The target was a MIP18 family-like domain-containing protein from Solitalea.

Target sequence: MKIDLLNEKPFFIAELYEVLRDVIDPELGINVVDLGLIYNIEAGEDSKEINVTMTLSTPGCPMGQFITNSIWEKIKSIHADWQVDVNVVWEPEWSVDKISEHGRHQLGLE

Starting minibinder, 74 residues: QRYRASYFERRALIELERALVRLEEAGLLGRLSDRQIAIAERFYEAMSREERREHGREFRRILRRVRREARRRQ

Predicted structure:
């Protein structure tokens, strides 16, 4: 039984969400996690792969590549030896309802 | 506008909470690093009010115990 490693993966994934709070959508000035742009993060420990599934606030967002590259670079900065894929999806469609409580407060939407 | 962080972040919250409970039951909360503690605290602080009501009680209880144990190490 591996006591010290019982719960490593949940902390690994949680750390990824937290470091992505440093990635700012330059159009809205809010981090990508609080905007609700990050739909899922999965990690394969055996394969050393991280897969981020995300969306953008509008199709054709001119800052889309900048945002996806910023996410990739941020994760690589802490996990340089992992393969990182950032995948943009359009379903489910993003809406303002996906903005977190913290993000809505920061935007003055309450 | 009655709830919540996205479904996907909610799953990460649930898994983190379960990990903390299992560590507490095994007597291993003292093995958490300061970074792991900070991550858990930030995750809890980011919860919506709805998530805190449904999942936060256990999380908050464990975090208080973790903070107490971290102070003893200093």
């Amino acid at each position: 039984m591996k006591i010290d490693l019982l719960n490593e993966k949940p902390f690994f994934i949680a750390e990824l969400y937290e470091v992505l709070r440093d990635v700012i959508d330059p159009e809205l000035g809010i981090n990508v996690v609080d905007l609700g742009l990050i739909y899922n993060i999965e990690a394969g420990e055996d394969s050393k792969e991280i897969n981020v599934t995300m969306t953008l606030s509008t199709p054709g967002c001119p800052m889309g590549q900048f945002i996806t590259n910023s996410i990739w670079e941020k994760i690589k900065s802490i996990h340089a030896d992992w393969q990182v894929d950032v995948n943009v999806v359009w379903e489910p469609e993003w809406s303002v309802d996906k903005i977190s409580e913290h993000g809505r407060h920061q935007l003055g939407l309450e | 506008q009655r709830y919540r962080a996205s479904y996907f972040e909610r799953r990460a919250l649930i898994e983190l909470e379960r990990a903390l409970v299992r560590l507490e039951e095994a007597g291993l909360l003292g093995r958490l690093s300061d970074r792991q503690i900070a991550i858990a605290e930030r995750f809890y602080e980011a919860m919506s009010r709805e998530e805190r009501r449904e999942h936060g009680r256990e999380f908050r209880r464990i975090l208080r115990r973790v903070r107490r144990e971290a102070r003893r190490r200093q």

Every structure and binding effect described here was predicted by computation rather than measured.

## Design 1: E9→L

For E9→L, predicted binding to the target was about steady. In the binder's first helix, E9 had formed a salt bridge with target R21, whereas leucine lay against target Y17. The hydrophobic contact may have roughly repaid the lost ion pair. The starting design was retained.

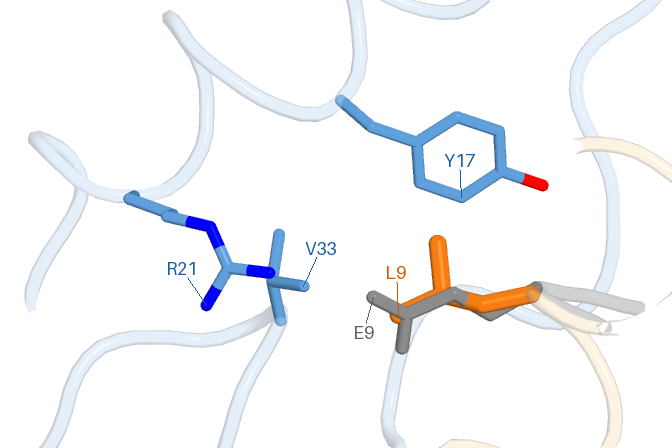
Binder E9→L, with the old side chain in gray, the new one in orange and target Y17, R21 and V33 in blue. Throughout, dashed lines are the polar contacts of just the one model drawn; the description keeps to bonds found in a majority of the models.

## Design 2: Y3→G, F43→M and A46→N

Together, Y3→G, F43→M and A46→N improved predicted affinity. In the second helix, F43 had touched target A14, Y17 and E18, while methionine kept only A14. A46 had merely grazed target R21; asparagine packed against it and hydrogen-bonded to target E18, a plausible fit of a neutral amide beside opposite charges. Loop position 3 had no stable target contact in either form. No substitution could be credited alone, and all three were carried forward.

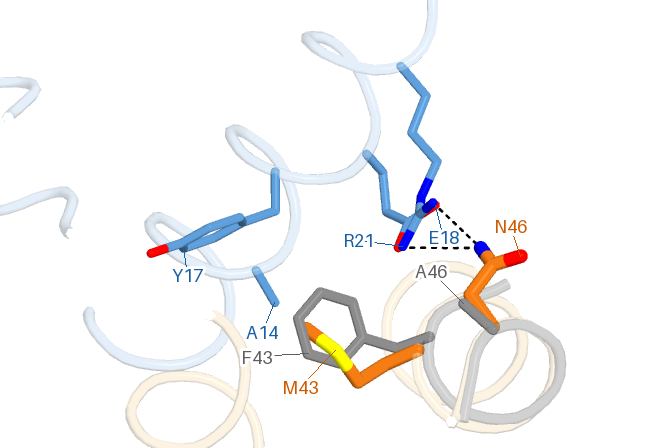
Binder F43→M and A46→N beside target A14, Y17, E18 and R21.

## Design 3: R4→Y, R42→H and M43→K

With R4→Y, R42→H and M43→K, the modelled association seemed to deteriorate. Binder position 4, early in the first helix, only brushed the target before and after. H42 hydrogen-bonded to target E18, and K43 formed a salt bridge with the same glutamate, but binder N46 lost its bond to it. The lysine also gave up methionine's contact with target A14 and approached target R21, where repulsion may have contributed. The set was discarded.

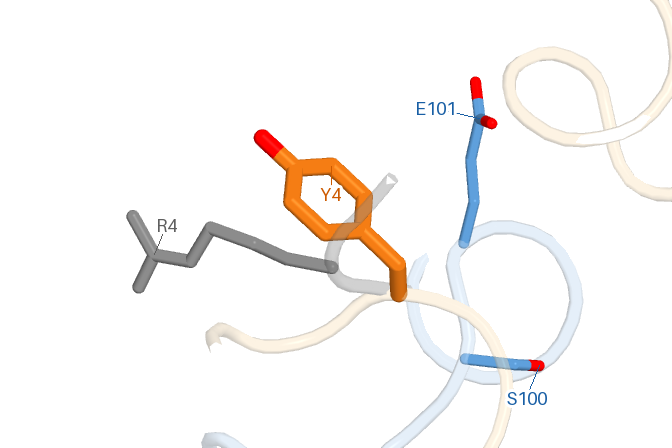
Binder R4→Y with target S100 and E101, the old binder laid onto the new pose.

## Design 4: E9→I and I39→L

The pairing of E9→I and I39→L was a predicted setback and was not kept. I9 exchanged the salt bridge to target R21 for contact with target Y17. In the second helix, L39 retained target F11, A14 and E15 and also reached E18, while binder Q36 lost a hydrogen bond to target E8. Broader contact thus brought no net benefit, though either substitution could have been responsible.

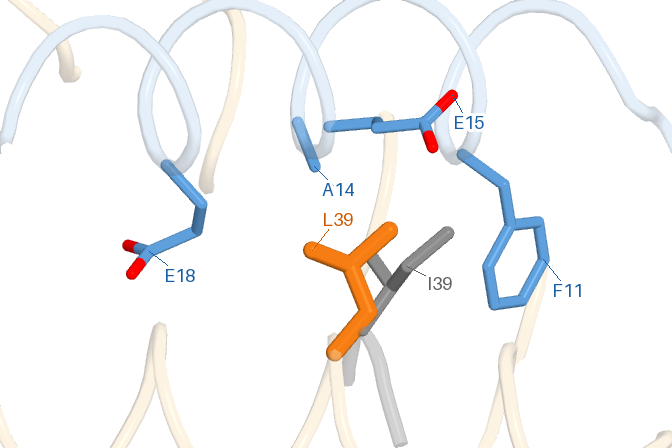
Binder I39→L among target F11, A14, E15 and E18.

## Design 5: R11→M

R11→M registered as a computed regression from the best design so far and was dropped. This first-helix arginine had only skimmed target N40, and methionine found no lasting partner. The contacts did not explain the decline.

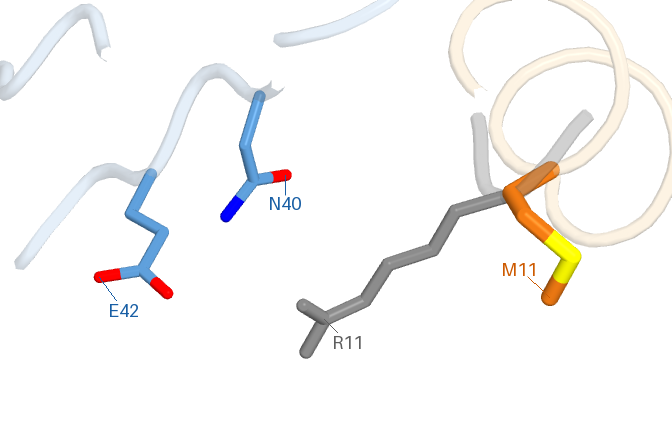
Binder R11→M with target N40 and E42.

## Design 6: L23→I

For L23→I, predicted binding stayed about level. Late in the first helix, leucine had scarcely reached target F11, whereas isoleucine rested against target L6 and F11. The branched hydrocarbon was a reasonable match for these nonpolar neighbours, but the added contact gave no clear advantage, and L23 stayed.

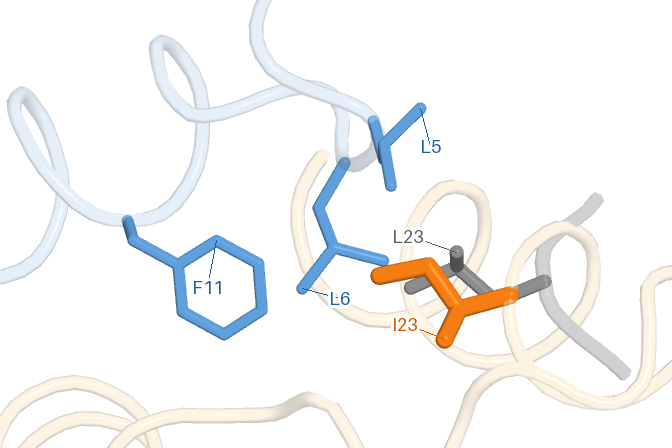
Binder L23→I near target L5, L6 and F11.

## Design 7: S48→E

S48→E left predicted affinity essentially as it was. In the loop between the second and third helices, serine had lightly touched target E101. Glutamate extended along target S100, E101 and H102, hydrogen-bonding to the last two, but brought its charge close to target D34 and E101. Repulsion may have cancelled the new bonds. The substitution was not adopted.

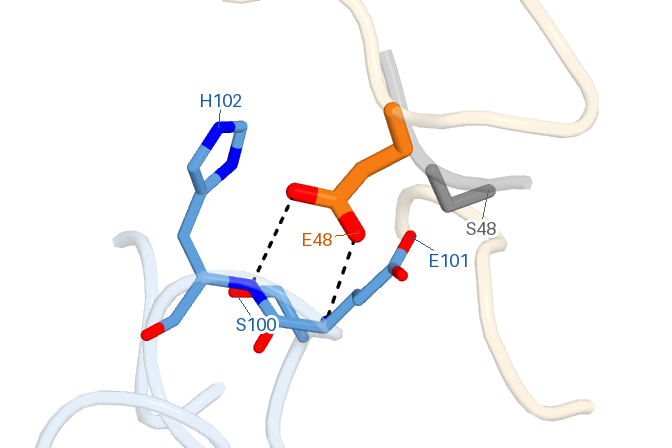
Binder S48→E alongside target S100, E101 and H102.

## Design 8: A19→D and R35→F

With A19→D and R35→F, the modelled association seemed to deteriorate sharply, and the binder could not be placed reliably. Previously, A19 in the first helix had rested on target P10, and R35 in the second had formed a salt bridge with target E15. Phenylalanine could not supply that ion pair, and aspartate may have fitted poorly beside the proline, but neither explanation could be checked without a dependable structure. Both were rejected.

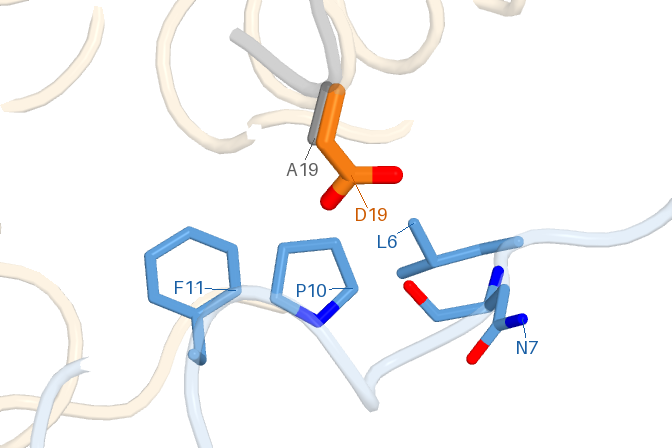
Binder A19→D with target L6, N7, P10 and F11.

## Design 9: F8→R and N46→R

F8→R with N46→R was likely a setback for predicted binding. In the first helix, F8 had contacted target Y39, P92 and K98; arginine kept only Y39. R46 replaced the hydrogen bond to target E18 with a salt bridge, but set a positive charge beside target R21. The binder also shifted on the target. Lost packing and repulsion were both plausible causes, and neither substitution was kept.

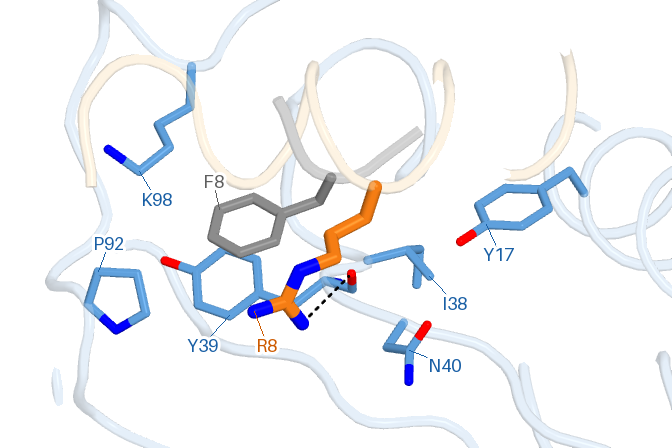
Binder F8→R with target Y17, I38, Y39, N40, P92 and K98.

## Design 10: N46→D

N46→D marked a predicted step back from the best design so far. Aspartate gained a salt bridge with target R21, but faced the like charge of target E18, to which asparagine had hydrogen-bonded. Because the two side chains were similar in size, the result suggested that this site preferred a neutral hydrogen-bond donor: either charge would meet a repelling neighbour. N46 was retained.

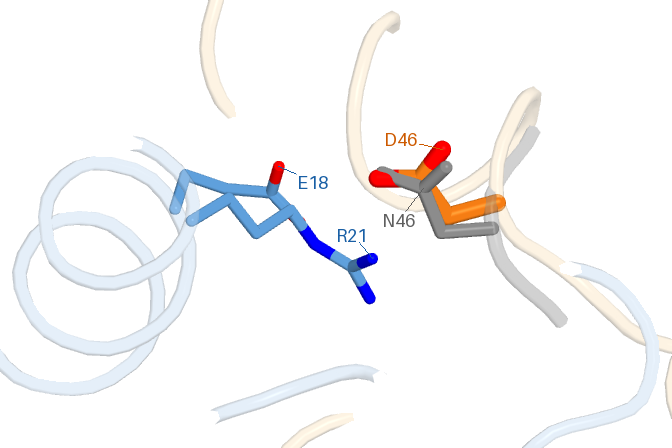
Binder N46→D beside target E18 and R21.

## Design 11: A12→L, A19→V and R49→D

For A12→L, A19→V and R49→D, predicted binding was lower. In the first helix, L12 spread beyond alanine's contact with target Y17 to P10, I13 and A14. Yet V19 only grazed target P10 and F11, and binder L20 lost its hold on F11. In the third helix, R49 had held target E101 through a salt bridge and a backbone hydrogen bond; aspartate confronted it with a like charge. That reversal was a plausible cause, though not isolated. All three were set aside.

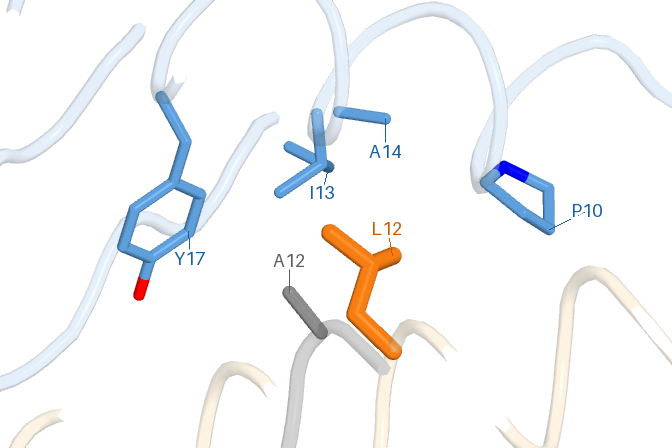
Binder A12→L against target P10, I13, A14 and Y17.

## Design 12: I39→T

I39→T improved predicted affinity and was carried forward. Threonine kept isoleucine's contacts with target A14 and E15 but released F11. Elsewhere, binder L28 gained contact with target L6, and binder Q36 lost its hydrogen bond to target E8. A smaller, partly polar side chain may have suited the boundary between an alanine methyl group and a glutamate, although no new hydrogen bond appeared.

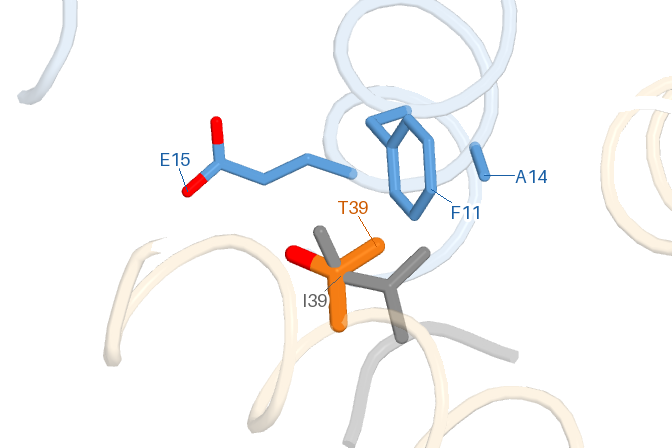
Binder I39→T with target F11, A14 and E15.

## Design 13: E9→D and A19→V

With E9→D and A19→V, the computed association appeared to weaken. E9 had lain against target Y17 and paired with target R21, whereas the shorter aspartate made only glancing contact with target Y17, V33 and I38. V19 kept target P10 and added F11. Retaining a charge at binder position 9 without its partner may have outweighed that gain. The pair was discarded.

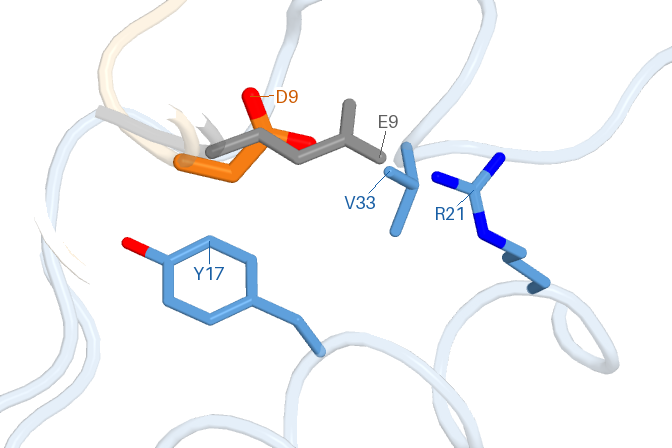
Binder E9→D near target Y17, R21 and V33.

## Design 14: E9→L

E9→L, applied to the best design so far, was a predicted improvement and was kept. Leucine preserved contact with target Y17 and gave up the salt bridge to target R21, but also removed a negative charge close to target E18. That unfavorable proximity had not appeared in the starting design, which may explain why the same substitution had made little difference there.

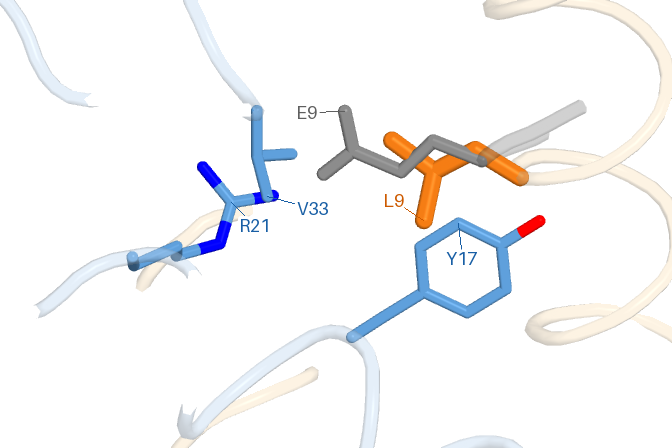
Binder E9→L with target Y17, R21 and V33.

## Design 15: F8→K and A19→E

F8→K with A19→E marked a computed advance on the best design so far. Lysine kept phenylalanine's contacts with target Y39 and N40, presumably through its long aliphatic stem. Where A19 had touched only target P10, glutamate lay along N7, P10 and F11 and hydrogen-bonded to the N7 backbone. Binder R22 also gained a bond to the backbone of target L5, and binder Q36 met target L6. A closer fit to this target loop offered a possible explanation, although neither substitution was tested alone. Both were carried forward.

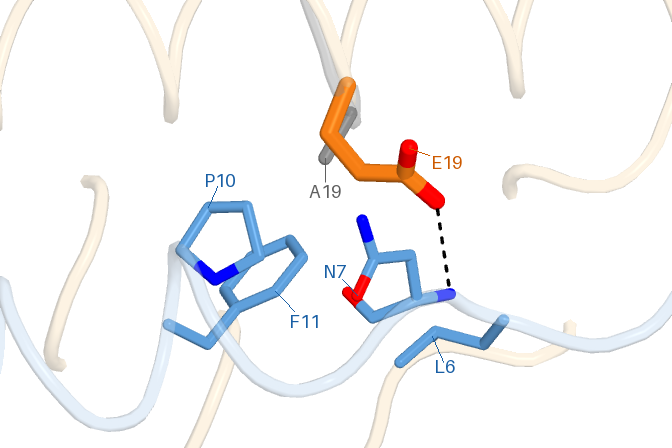
Binder A19→E beside target L6, N7, P10 and F11.

## Design 16: R35→H and R42→Y

For R35→H and R42→Y, predicted binding was lower. R35 had paired with target E15 and hydrogen-bonded to the backbone of target I78; histidine offered only packing and a hydrogen bond to E15. R42 had formed salt bridges with target E18 and D22, whereas tyrosine simply lay against target E18 and R21. The binder shifted, its Y7 meeting target Y39, N40 and T53 as its K8 and L9 lost their contacts. The acidic target helix probably favored the arginines, and both were retained.

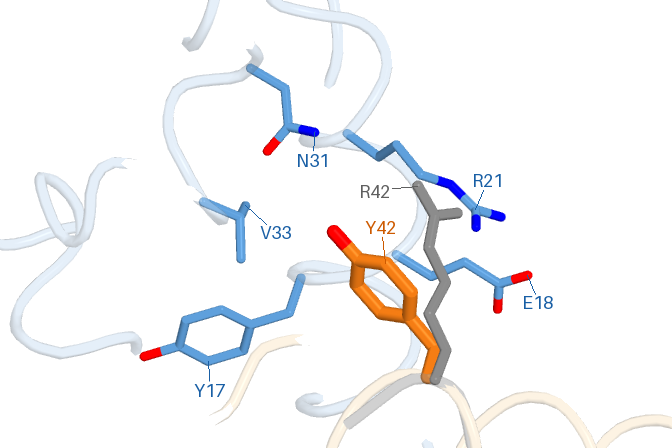
Binder R42→Y with target Y17, E18, R21, N31 and V33, the old binder laid onto the new pose.

## Design 17: T39→N

T39→N was likely a large setback for predicted binding. Asparagine kept contact with target E15 but lost A14. Binder R42 also lost its salt bridge to target E18, and binder Q36 left target L6, although binder R31 gained a bond to the backbone of target D4. Polarity alone therefore seemed insufficient at this position; threonine's compact branch and methyl group may have mattered. T39 stayed.

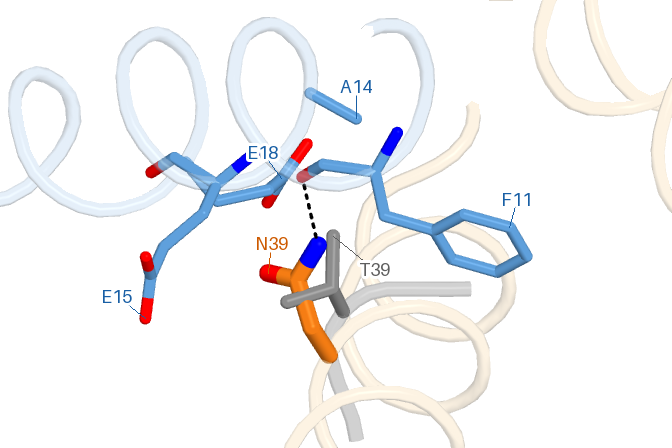
Binder T39→N among target F11, A14, E15 and E18.

## Design 18: R22→Y, R31→P and R35→H

With R22→Y, R31→P and R35→H, the modelled association seemed to deteriorate severely, leaving no trustworthy bound arrangement. R22 in the first helix had bonded to the backbone of target L5, R31 in the following loop had paired with target D4, and R35 had engaged target E15 and I78. Removing these arginines may have stripped away polar anchors, and proline may have constrained the loop, but their effects could not be separated. None was kept.

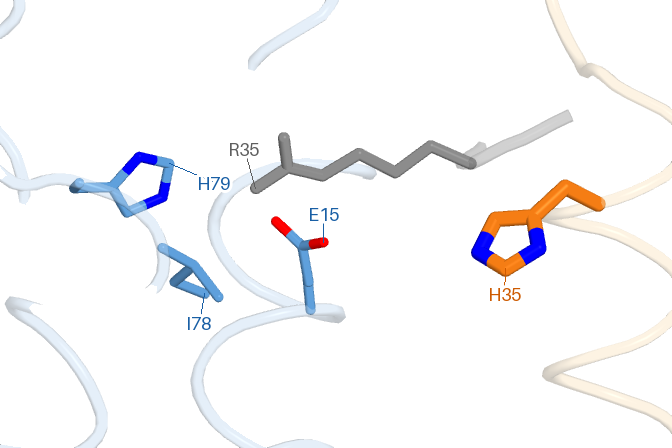
Binder R35→H with target E15, I78 and H79, the variant laid onto the earlier design's pose.

## The resulting binder

Design 15 was the best overall, with a confidently modelled interface and far better predicted binding than the start. It carried Y3→G, F8→K, E9→L, A19→E, I39→T, F43→M and A46→N.

Final sequence: QRGRASYKLRRALIELERELVRLEEAGLLGRLSDRQIATAERMYENMSREERREHGREFRRILRRVRREARRRQ

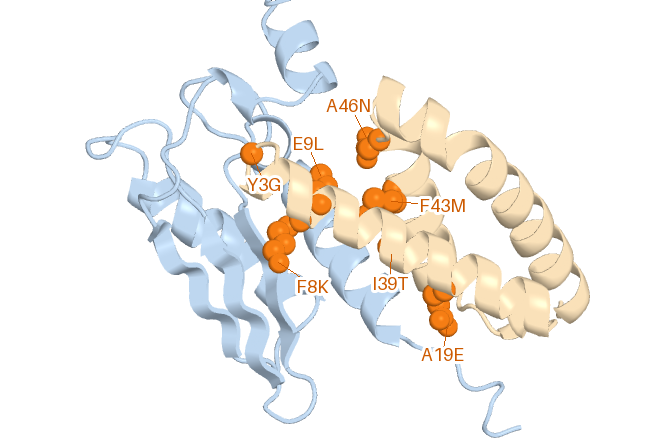
The whole final complex, with the target in pale blue, the binder in pale orange and side chains that differ from the start as orange spheres.

## What the predictions favored

The predictions favored a nonpolar centre bordered by matched polar groups. Binder L16, L20, L23 and L32 gathered around target F11, binder L9 and A12 covered target Y17, and binder M43 lay on target A14 and E18. At one edge, binder R4, A5 and K8 rested against target Y39. Binder position 39 did best with small, branched threonine, and position 46 with a neutral amide beside target E18 and R21.

Around this centre, the favored design used long side chains. Binder E19 and R22 reached the backbone of target N7 and L5, respectively. Binder arginines met the target's acidic residues: R31 with D4, R35 with E15, R42 with E18 and D22, and R49 with E101.

Single substitutions argued against asparagine at binder position 39, aspartate at 46 and, for no evident reason, methionine at 11. Combined substitutions, with less certainty, argued against removing the anchoring arginines, placing short aspartates at binder position 9 or 19, or putting a positive charge near target R21 from position 43 or 46. On this target, the predictions gave little reason to add a salt bridge that also brought like charges together.